# Reading substitutions in a nanobody against an Xre family protein

The target is a putative Xre family DNA-binding protein from Dermatophilaceae.

Target sequence: MATFRGVIGSPEELGDAIRQGREIQGWSQRELAARLGVTQKWLWELEQGKPGLLMERLFAALREVDVTLNAEFRDPSYDDPVS

Starting nanobody (VHH), numbered sequentially along the chain: QVQLVESGGGLVQPGGRLRLSCAASGFDLSTVGSQWYRQSPGTERELVAAILKSGRFFDYGDSVKGRFTISRDNAKTTVYLEMNSLKPEDTATYYCSAREGRTRYWGRGTQVTVSS

Modelled complex:
Amino acid sequence: MATFRGVIGSPEELGDAIRQGREIQGWSQRELAARLGVTQKWLWELEQGKPGLLMERLFAALREVDVTLNAEFRDPSYDDPVS
Amino acid sequence: QVQLVESGGGLVQPGGRLRLSCAASGFDLSTVGSQWYRQSPGTERELVAAILKSGRFFDYGDSVKGRFTISRDNAKTTVYLEMNSLKPEDTATYYCSAREGRTRYWGRGTQVTVSS
């Protein structure tokens, strides 16, 4: 079973997780932005970890109350293992 | 050209620890996923640990979860496998692997033997 996991503790790490999930789907930033109804610039900023004030406050709050977010990705091919 | 060279294997007592290193040359590790596999005589290679190209997402074989940790150095030239609480069942040749696109590269392997 190929299930990848990582901790998300900052806007930068959240952006990395979103980009990784998008790439697993095979989508461009433009395609994901269209699916979400947002501009490509907005998605680019999200993936780069350039959050607005909301995101900064969100992660600050999580840190204060010791709540940890985790990402989980399934890779159904996992086409590496043995051959 | 990618070249992967493992080091850090050896003989250790049960409950011991080792740190394996895999030196990569020929490209930046941020462009590939990296993995550790192991193989005992008469068995197929099995996945031990994997790290995605961002360096932040991981998978582990069930038998090593909580005992082994895959990581990557800041310069992105070396992948590590920290092995703690070693058991005789961990005895195997350990191989570093990286995948670029559809091409997979393997190191030559390093032997780990856990024996009292």

Every structure and effect described here is predicted, and none comes from a measurement.

## 1. L52I and F58I

The mutant with L52I and F58I, both in CDR2, is strongly disfavored by the calculation relative to the starting design. Originally, binder L52 lies against target F4 and Q20, while binder F58 makes a backbone-to-backbone hydrogen bond with target R5. Isoleucine branches next to the backbone and may fit awkwardly here, but the mutant cannot be placed reliably, so the cause stays open. The starting design remains the running best.

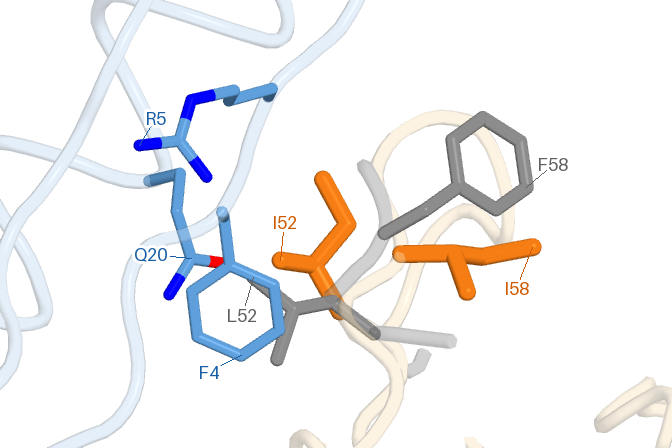
L52I and F58I beside target F4, R5 and Q20, with old side chains in gray, new ones in orange and target residues in blue. Each close-up shows one of several predicted models, with close polar atoms joined by dashes; the discussion ignores those that don't recur across predictions.

## 2. F57I and R104Y

F57I with R104Y is predicted to bind much more weakly. In CDR2, the ring of binder F57 nestles among target R5, G6, A17, A71 and F73, whereas R104 in CDR3 has no persistent partner. No dependable arrangement emerges for the mutant. Isoleucine plausibly covers this largely nonpolar patch less well than a flat ring, though R104Y may contribute.

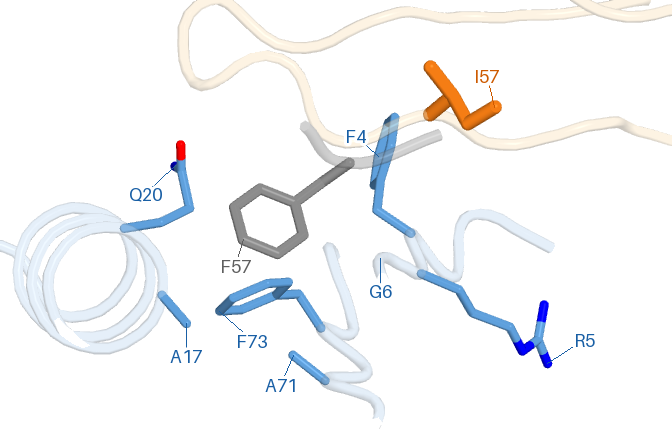
F57I laid onto the running best's pose, among target G6, A17, A71 and F73.

## 3. L52I and F57L

Combining L52I with F57L is expected to hurt badly. Both side chains stay hydrophobic, yet the contacts of binder 52 with target F4 and of binder 57 with the patch around target F73 can no longer be assigned with confidence. Shape seems to matter as well as hydrophobicity at one or both positions.

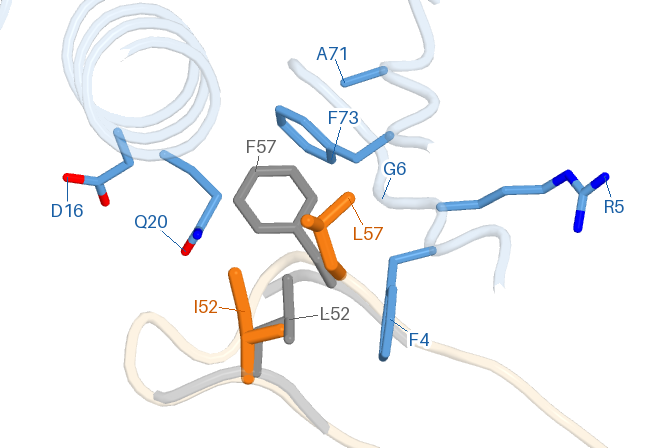
F57L and L52I superimposed on the running best's pose, with target F4, Q20, A71 and F73.

## 4. R56N and F58A

R56N with F58A is disfavored by the calculation. Binder R56, in CDR2, lies along target E13 and D16 and forms a salt bridge with D16. Asparagine gives up both reach and charge, while alanine removes the ring at binder 58. Either loss could matter, and the mutant's position is too uncertain to tell.

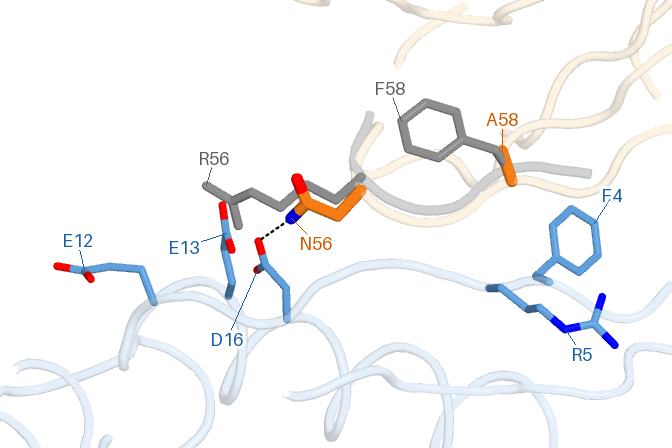
R56N and F58A near target R5, E13 and D16.

## 5. A50L and F57I

With A50L and F57I, predicted binding is far weaker. Binder A50, in CDR2, rests against target F4, where a bulkier leucine might not have room. The mutant has no well-defined binding mode to test that idea, and it again lacks the ring at binder 57.

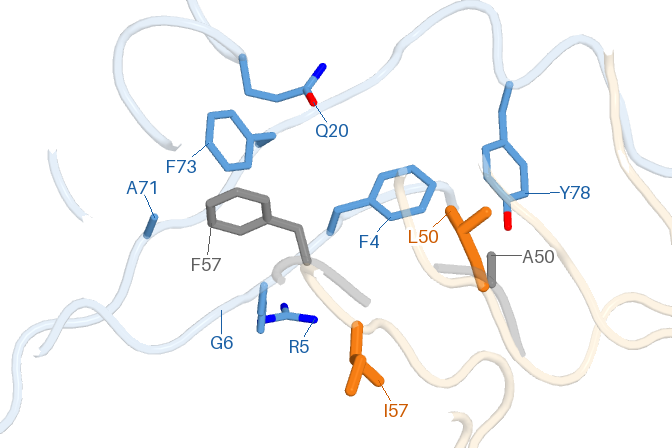
F57I and A50L overlaid on the running best's pose, with target F4, F73 and Y78.

## 6. R56K and F57T

The pair R56K and F57T is heavily disfavored by the calculation. Lysine keeps a positive charge for target D16 but lacks arginine's broad hydrogen-bonding group. Threonine is small and polar, probably a poor match for target A17, A71 and F73. The complex is too uncertain to separate these effects.

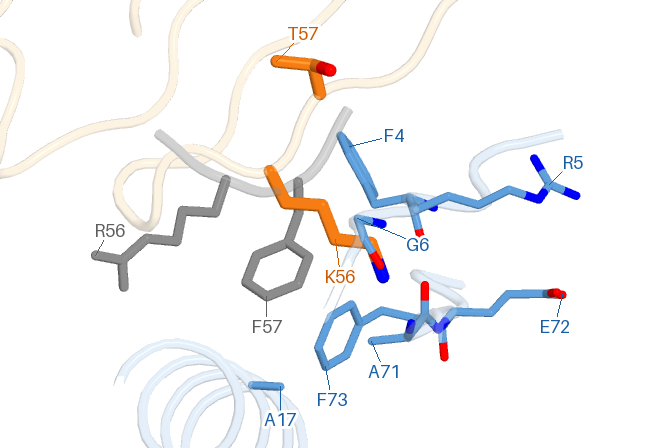
F57T and R56K placed on the running best's pose, near target G6, A17, A71 and F73.

## 7. F58S and R104Q

F58S with R104Q leaves predicted binding about the same. Binder S58 keeps the backbone hydrogen bond to target R5, and binder 104 still has no regular contact. A bond between backbones needs no particular side chain, which may explain why this ring appears dispensable.

Elsewhere, binder A50 reaches target Y78, binder S54 hydrogen-bonds to target D16, and binder D59 forms a salt bridge with target R5. The bridge from binder R99 to target D80 is lost. Neither substitution is kept.

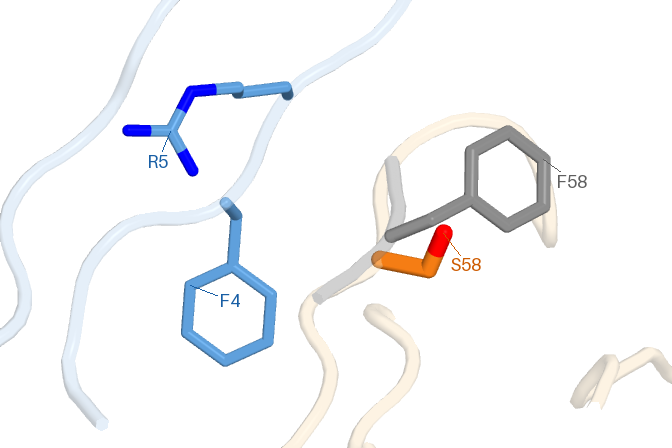
F58S alongside target F4 and R5.

## 8. F57W and R104Q

The mutant carrying F57W and R104Q is predicted to bind much more tightly. Binder W57 retains the contacts with target G6, A17, A71 and F73, gives up R5, and extends to D16 and Q20, hydrogen-bonding to D16. Tryptophan offers a larger ring and an NH donor, which should suit a nonpolar patch with an acidic rim.

Binder S54 also gains a hydrogen bond to target D16, binder D59 meets target A2, and binder R99 trades its salt bridge with target D80 for contact with Y78. Binder Q104 has no lasting contact and was present in the neutral seventh mutant, so W57 is the likelier cause, although it is not tested alone. Both substitutions enter the running best.

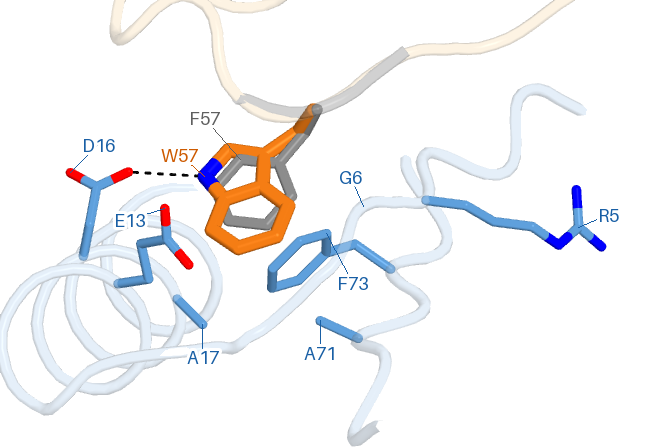
F57W among target G6, D16, A17, A71 and F73.

## 9. L52D and F58L

L52D with F58L is favored by the calculation. Binder D52 leaves target F4, stays against Q20 and forms a salt bridge with R19. It also sits near the like charge of target D16, a cost that the bridge may offset. Binder L58 preserves the backbone bond to target R5.

Nearby, binder K53 now leans on target R19, and target F4 gains contact with binder W57 while losing it with binder D59. The benefit belongs to the pair, and both substitutions are carried forward.

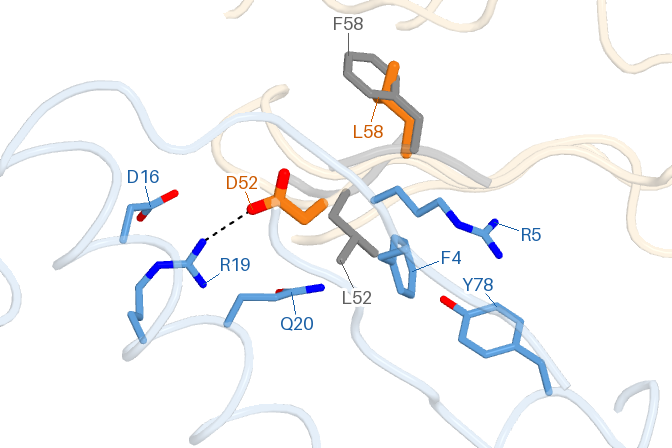
L52D and F58L with target F4, R5, D16, R19 and Q20.

## 10. I51W and R56K

Introducing I51W and R56K is expected to hurt greatly. Binder 51, in CDR2, only grazes target F4 with either side chain, so the added bulk gains little. Binder K56 lies against target E13 without arginine's salt bridge to D16, suggesting that positive charge alone does not secure that pairing. A hydrogen bond between binder Q35 and target Y78 also disappears.

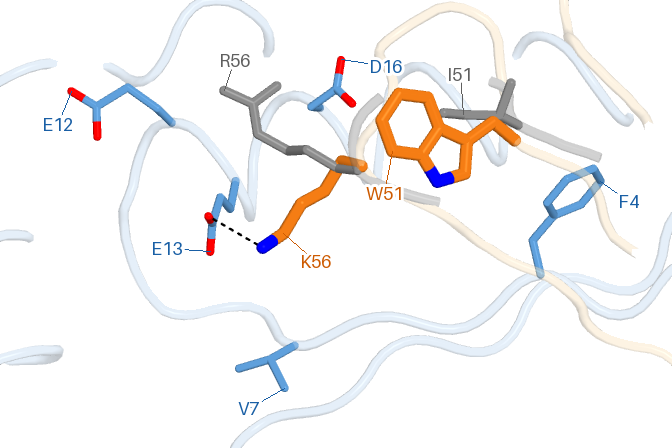
R56K and I51W near target F4, E13 and D16.

## 11. K53Y and R99E

K53Y together with R99E is predicted to bind far more weakly. In the running best, K53 of CDR2 forms a salt bridge with target E23 despite lying against positive R19. R99 of CDR3 hydrogen-bonds to target S77 and rests on Y78. Removing one charge and reversing the other could disturb both regions, but the mutant's own contacts are unresolved.

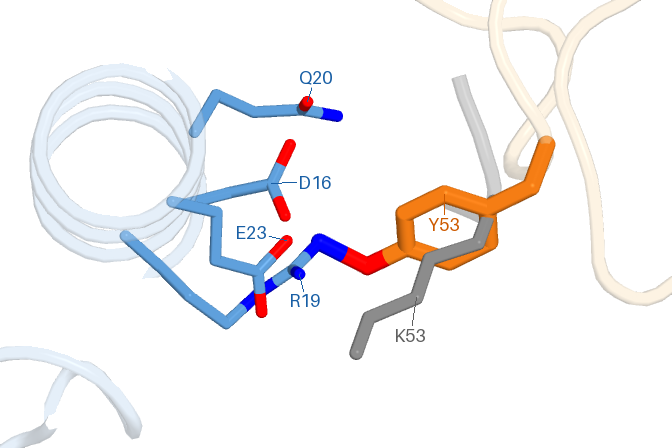
K53Y beside target D16, R19, Q20 and E23.

## 12. Q35K and W57M

For Q35K with W57M, the calculation is strongly unfavorable. Binder Q35, in CDR1, touches and hydrogen-bonds to target Y78, while binder W57 spans target F4, G6, I8, D16, A17, Q20 and F73. Methionine has neither the ring nor its NH donor, and lysine brings a charge to a neutral contact. Both are plausible causes, with no trustworthy placement to distinguish them.

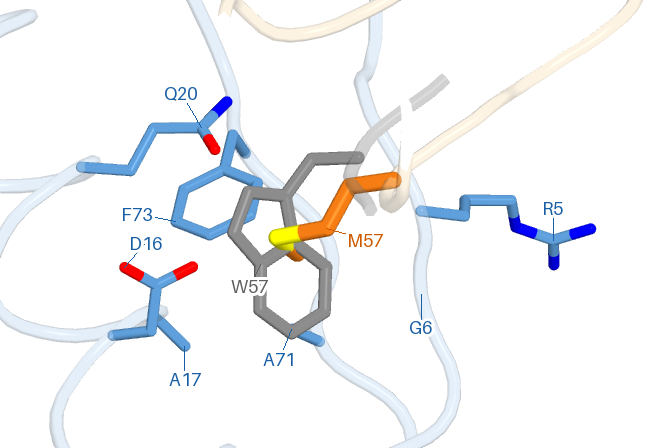
W57M among target G6, D16, A17, Q20 and F73.

## 13. R56K and D59E

R56K and D59E preserve both charges, yet predicted binding is much weaker. In the running best, binder R56 pairs with target D16, and D59 of CDR2 lies along target A2 and T3, hydrogen-bonding to the T3 backbone. The mutant settles into no clear orientation. Side-chain geometry may therefore matter at one or both sites.

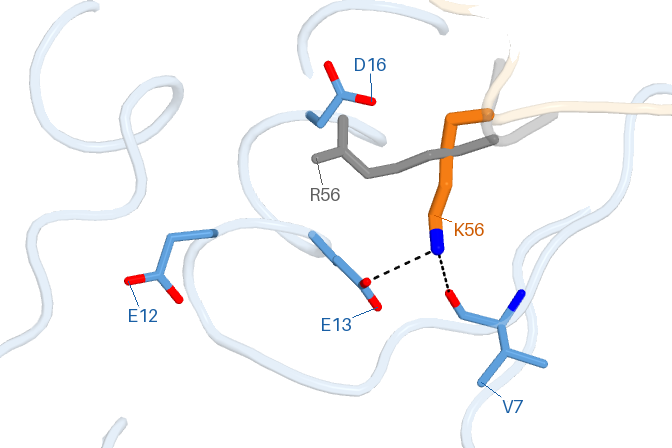
R56K near target V7, E12, E13 and D16.

## 14. A50S and L58V

A50S with L58V is expected to hurt. Binder S50 still meets target F4, and binder V58 keeps the backbone bond to target R5, which even gains a salt bridge from binder D59. These contacts do not explain the decline.

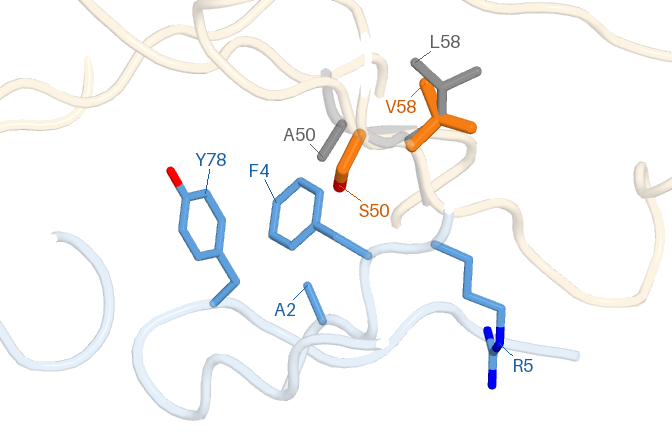
L58V and A50S with target A2, F4, R5 and Y78.

## 15. S34M and D59F

S34M with D59F is expected to help. Binder F59 gives up the hydrogen bond to the backbone of target T3 but covers A2, T3 and now F4, a stretch whose nonpolar surface could suit a ring. Framework R45 also gains contact with target V82. Binder 34, in CDR1, has no consistent target contact before or after, although methionine could act through the nanobody's own structure. Both substitutions join the running best, their shares unknown.

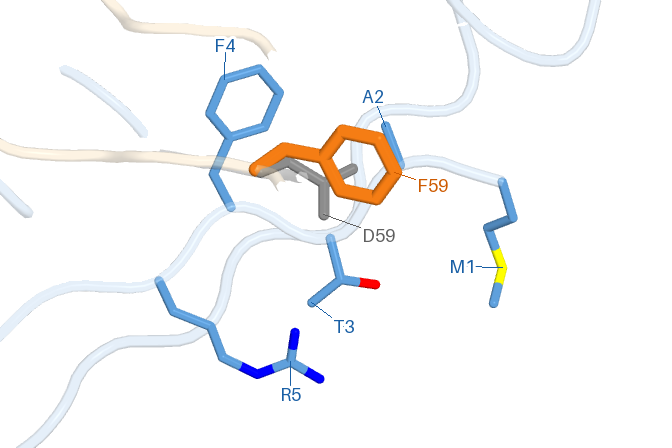
D59F along target M1, A2, T3, F4 and R5.

## 16. R56N and F59D

Pairing R56N with the reversion F59D makes little difference to the calculation. Binder N56 replaces the salt bridge to target D16 with a hydrogen bond. Binder D59 touches target A2, T3 and F4 and recovers its bond to the T3 backbone, while binder W57 adds target A71. These polar contacts may compensate for what is removed, and the result cautions against crediting F59 alone for the previous gain. The running best keeps R56 and F59.

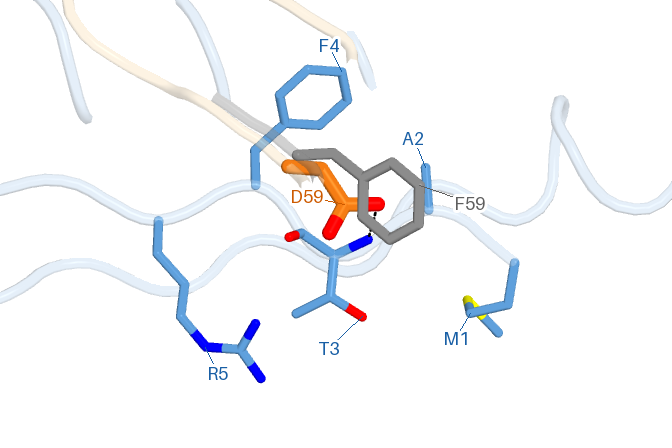
F59D along target M1, A2, T3, F4 and R5.

## 17. L29F and T103S

With L29F in CDR1 and T103S in CDR3, predicted binding is essentially unchanged. Neither position engages the target steadily before or after, which fits a neutral result. Neither substitution is adopted.

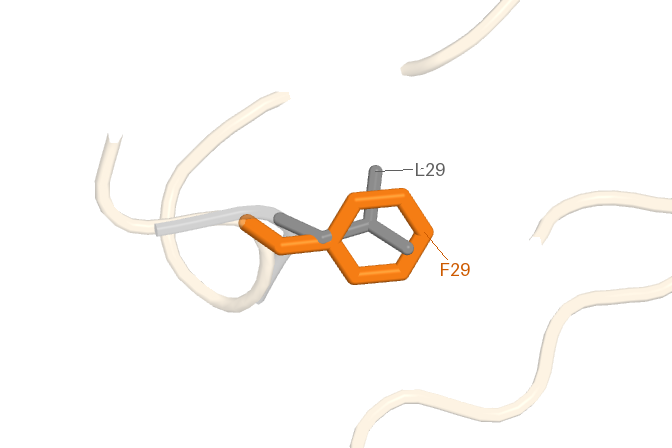
L29F, with no target residue near enough to be drawn.

## 18. R56N and R102S

R56N with R102S is strongly disfavored by the calculation. Here binder N56 only brushes target R5, G6 and E13, with no bond to D16. Position 102, in CDR3, has no stable contact either way.

Binder D52 loses its salt bridge to target R19, and binder K53 loses both its packing against target R19 and its bridge to E23. A new hydrogen bond from binder D52 to target Q20, and contacts from binder W57 to target R5 and A71, apparently do not compensate.

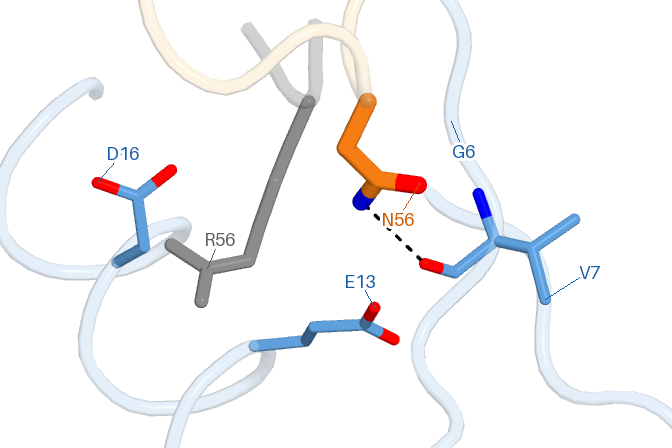
R56N near target G6, V7, E13 and D16.

## 19. G33S and R56N

The G33S and R56N mutant is predicted to bind much more weakly. Binder S33, in CDR1, merely skims target Y78, and binder N56 makes only glancing contacts, including with target E13 and D16. Binder D52, K53 and W57 show the same losses and gains as in the preceding mutant.

The repetition suggests that R56N can loosen CDR2 from the target helix. The effect seems to depend on context, since asparagine is tolerated in mutant 16, where it accompanies binder D59 and keeps a bond to target D16.

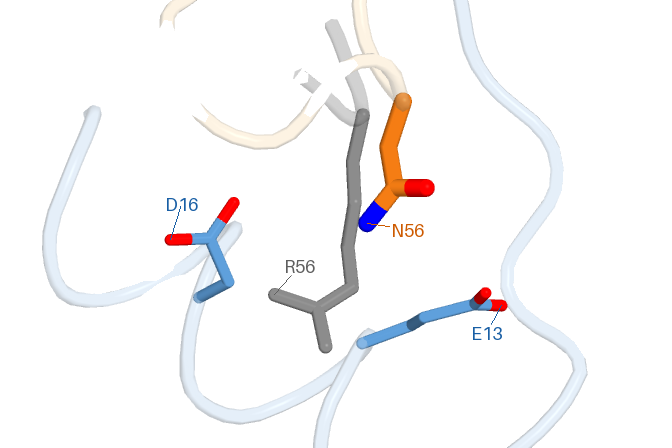
R56N beside target E13 and D16.

## What the target wants from a binder

The overall best is mutant 15, which carries S34M, L52D, F57W, F58L, D59F and R104Q. Its interface is modelled with confidence, and it is predicted to bind far more tightly than the starting design.

Final sequence: QVQLVESGGGLVQPGGRLRLSCAASGFDLSTVGMQWYRQSPGTERELVAAIDKSGRWLFYGDSVKGRFTISRDNAKTTVYLEMNSLKPEDTATYYCSAREGRTQYWGRGTQVTVSS

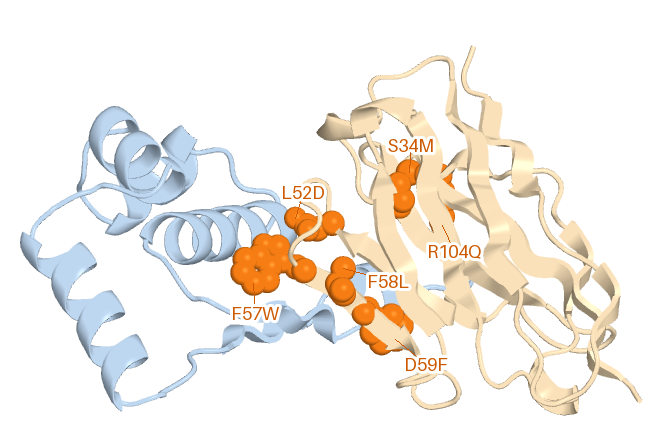
The whole final complex, with the target in pale blue, the binder in pale orange and side chains that differ from the start as orange spheres.

The predictions favor an interface centered on CDR2, with a large aromatic side chain at binder 57. Tryptophan covers target F4, G6, I8, A17 and F73 while hydrogen-bonding to D16. Beside it, they favor polar partners for the target helix: binder D52 for target R19, binder K53 for target E23, and binder S54 and R56 for target D16.

Along the target strand, binder 58 contributes a backbone bond to target R5, with leucine, phenylalanine and serine all appearing acceptable. Binder 59 can take phenylalanine or aspartate, depending on context, and small A50 suits target F4. Outside CDR2, binder Q35, L47 and R99 surround target Y78, and binder R99 also hydrogen-bonds to target S77. Framework Y37, R45 and W106 meet target V82, though no mutant tests them.

The clearest thing to avoid is a smaller, nonaromatic residue at binder 57, as every such mutant is strongly disfavored. Mutants with lysine at 56 fare as poorly, and asparagine there is risky. The predictions also give no support to isoleucine at 52, isoleucine or valine at 58, or replacing A50. Because all substitutions come in pairs, each of these preferences is an inference, firmest where the pattern recurs with different partners.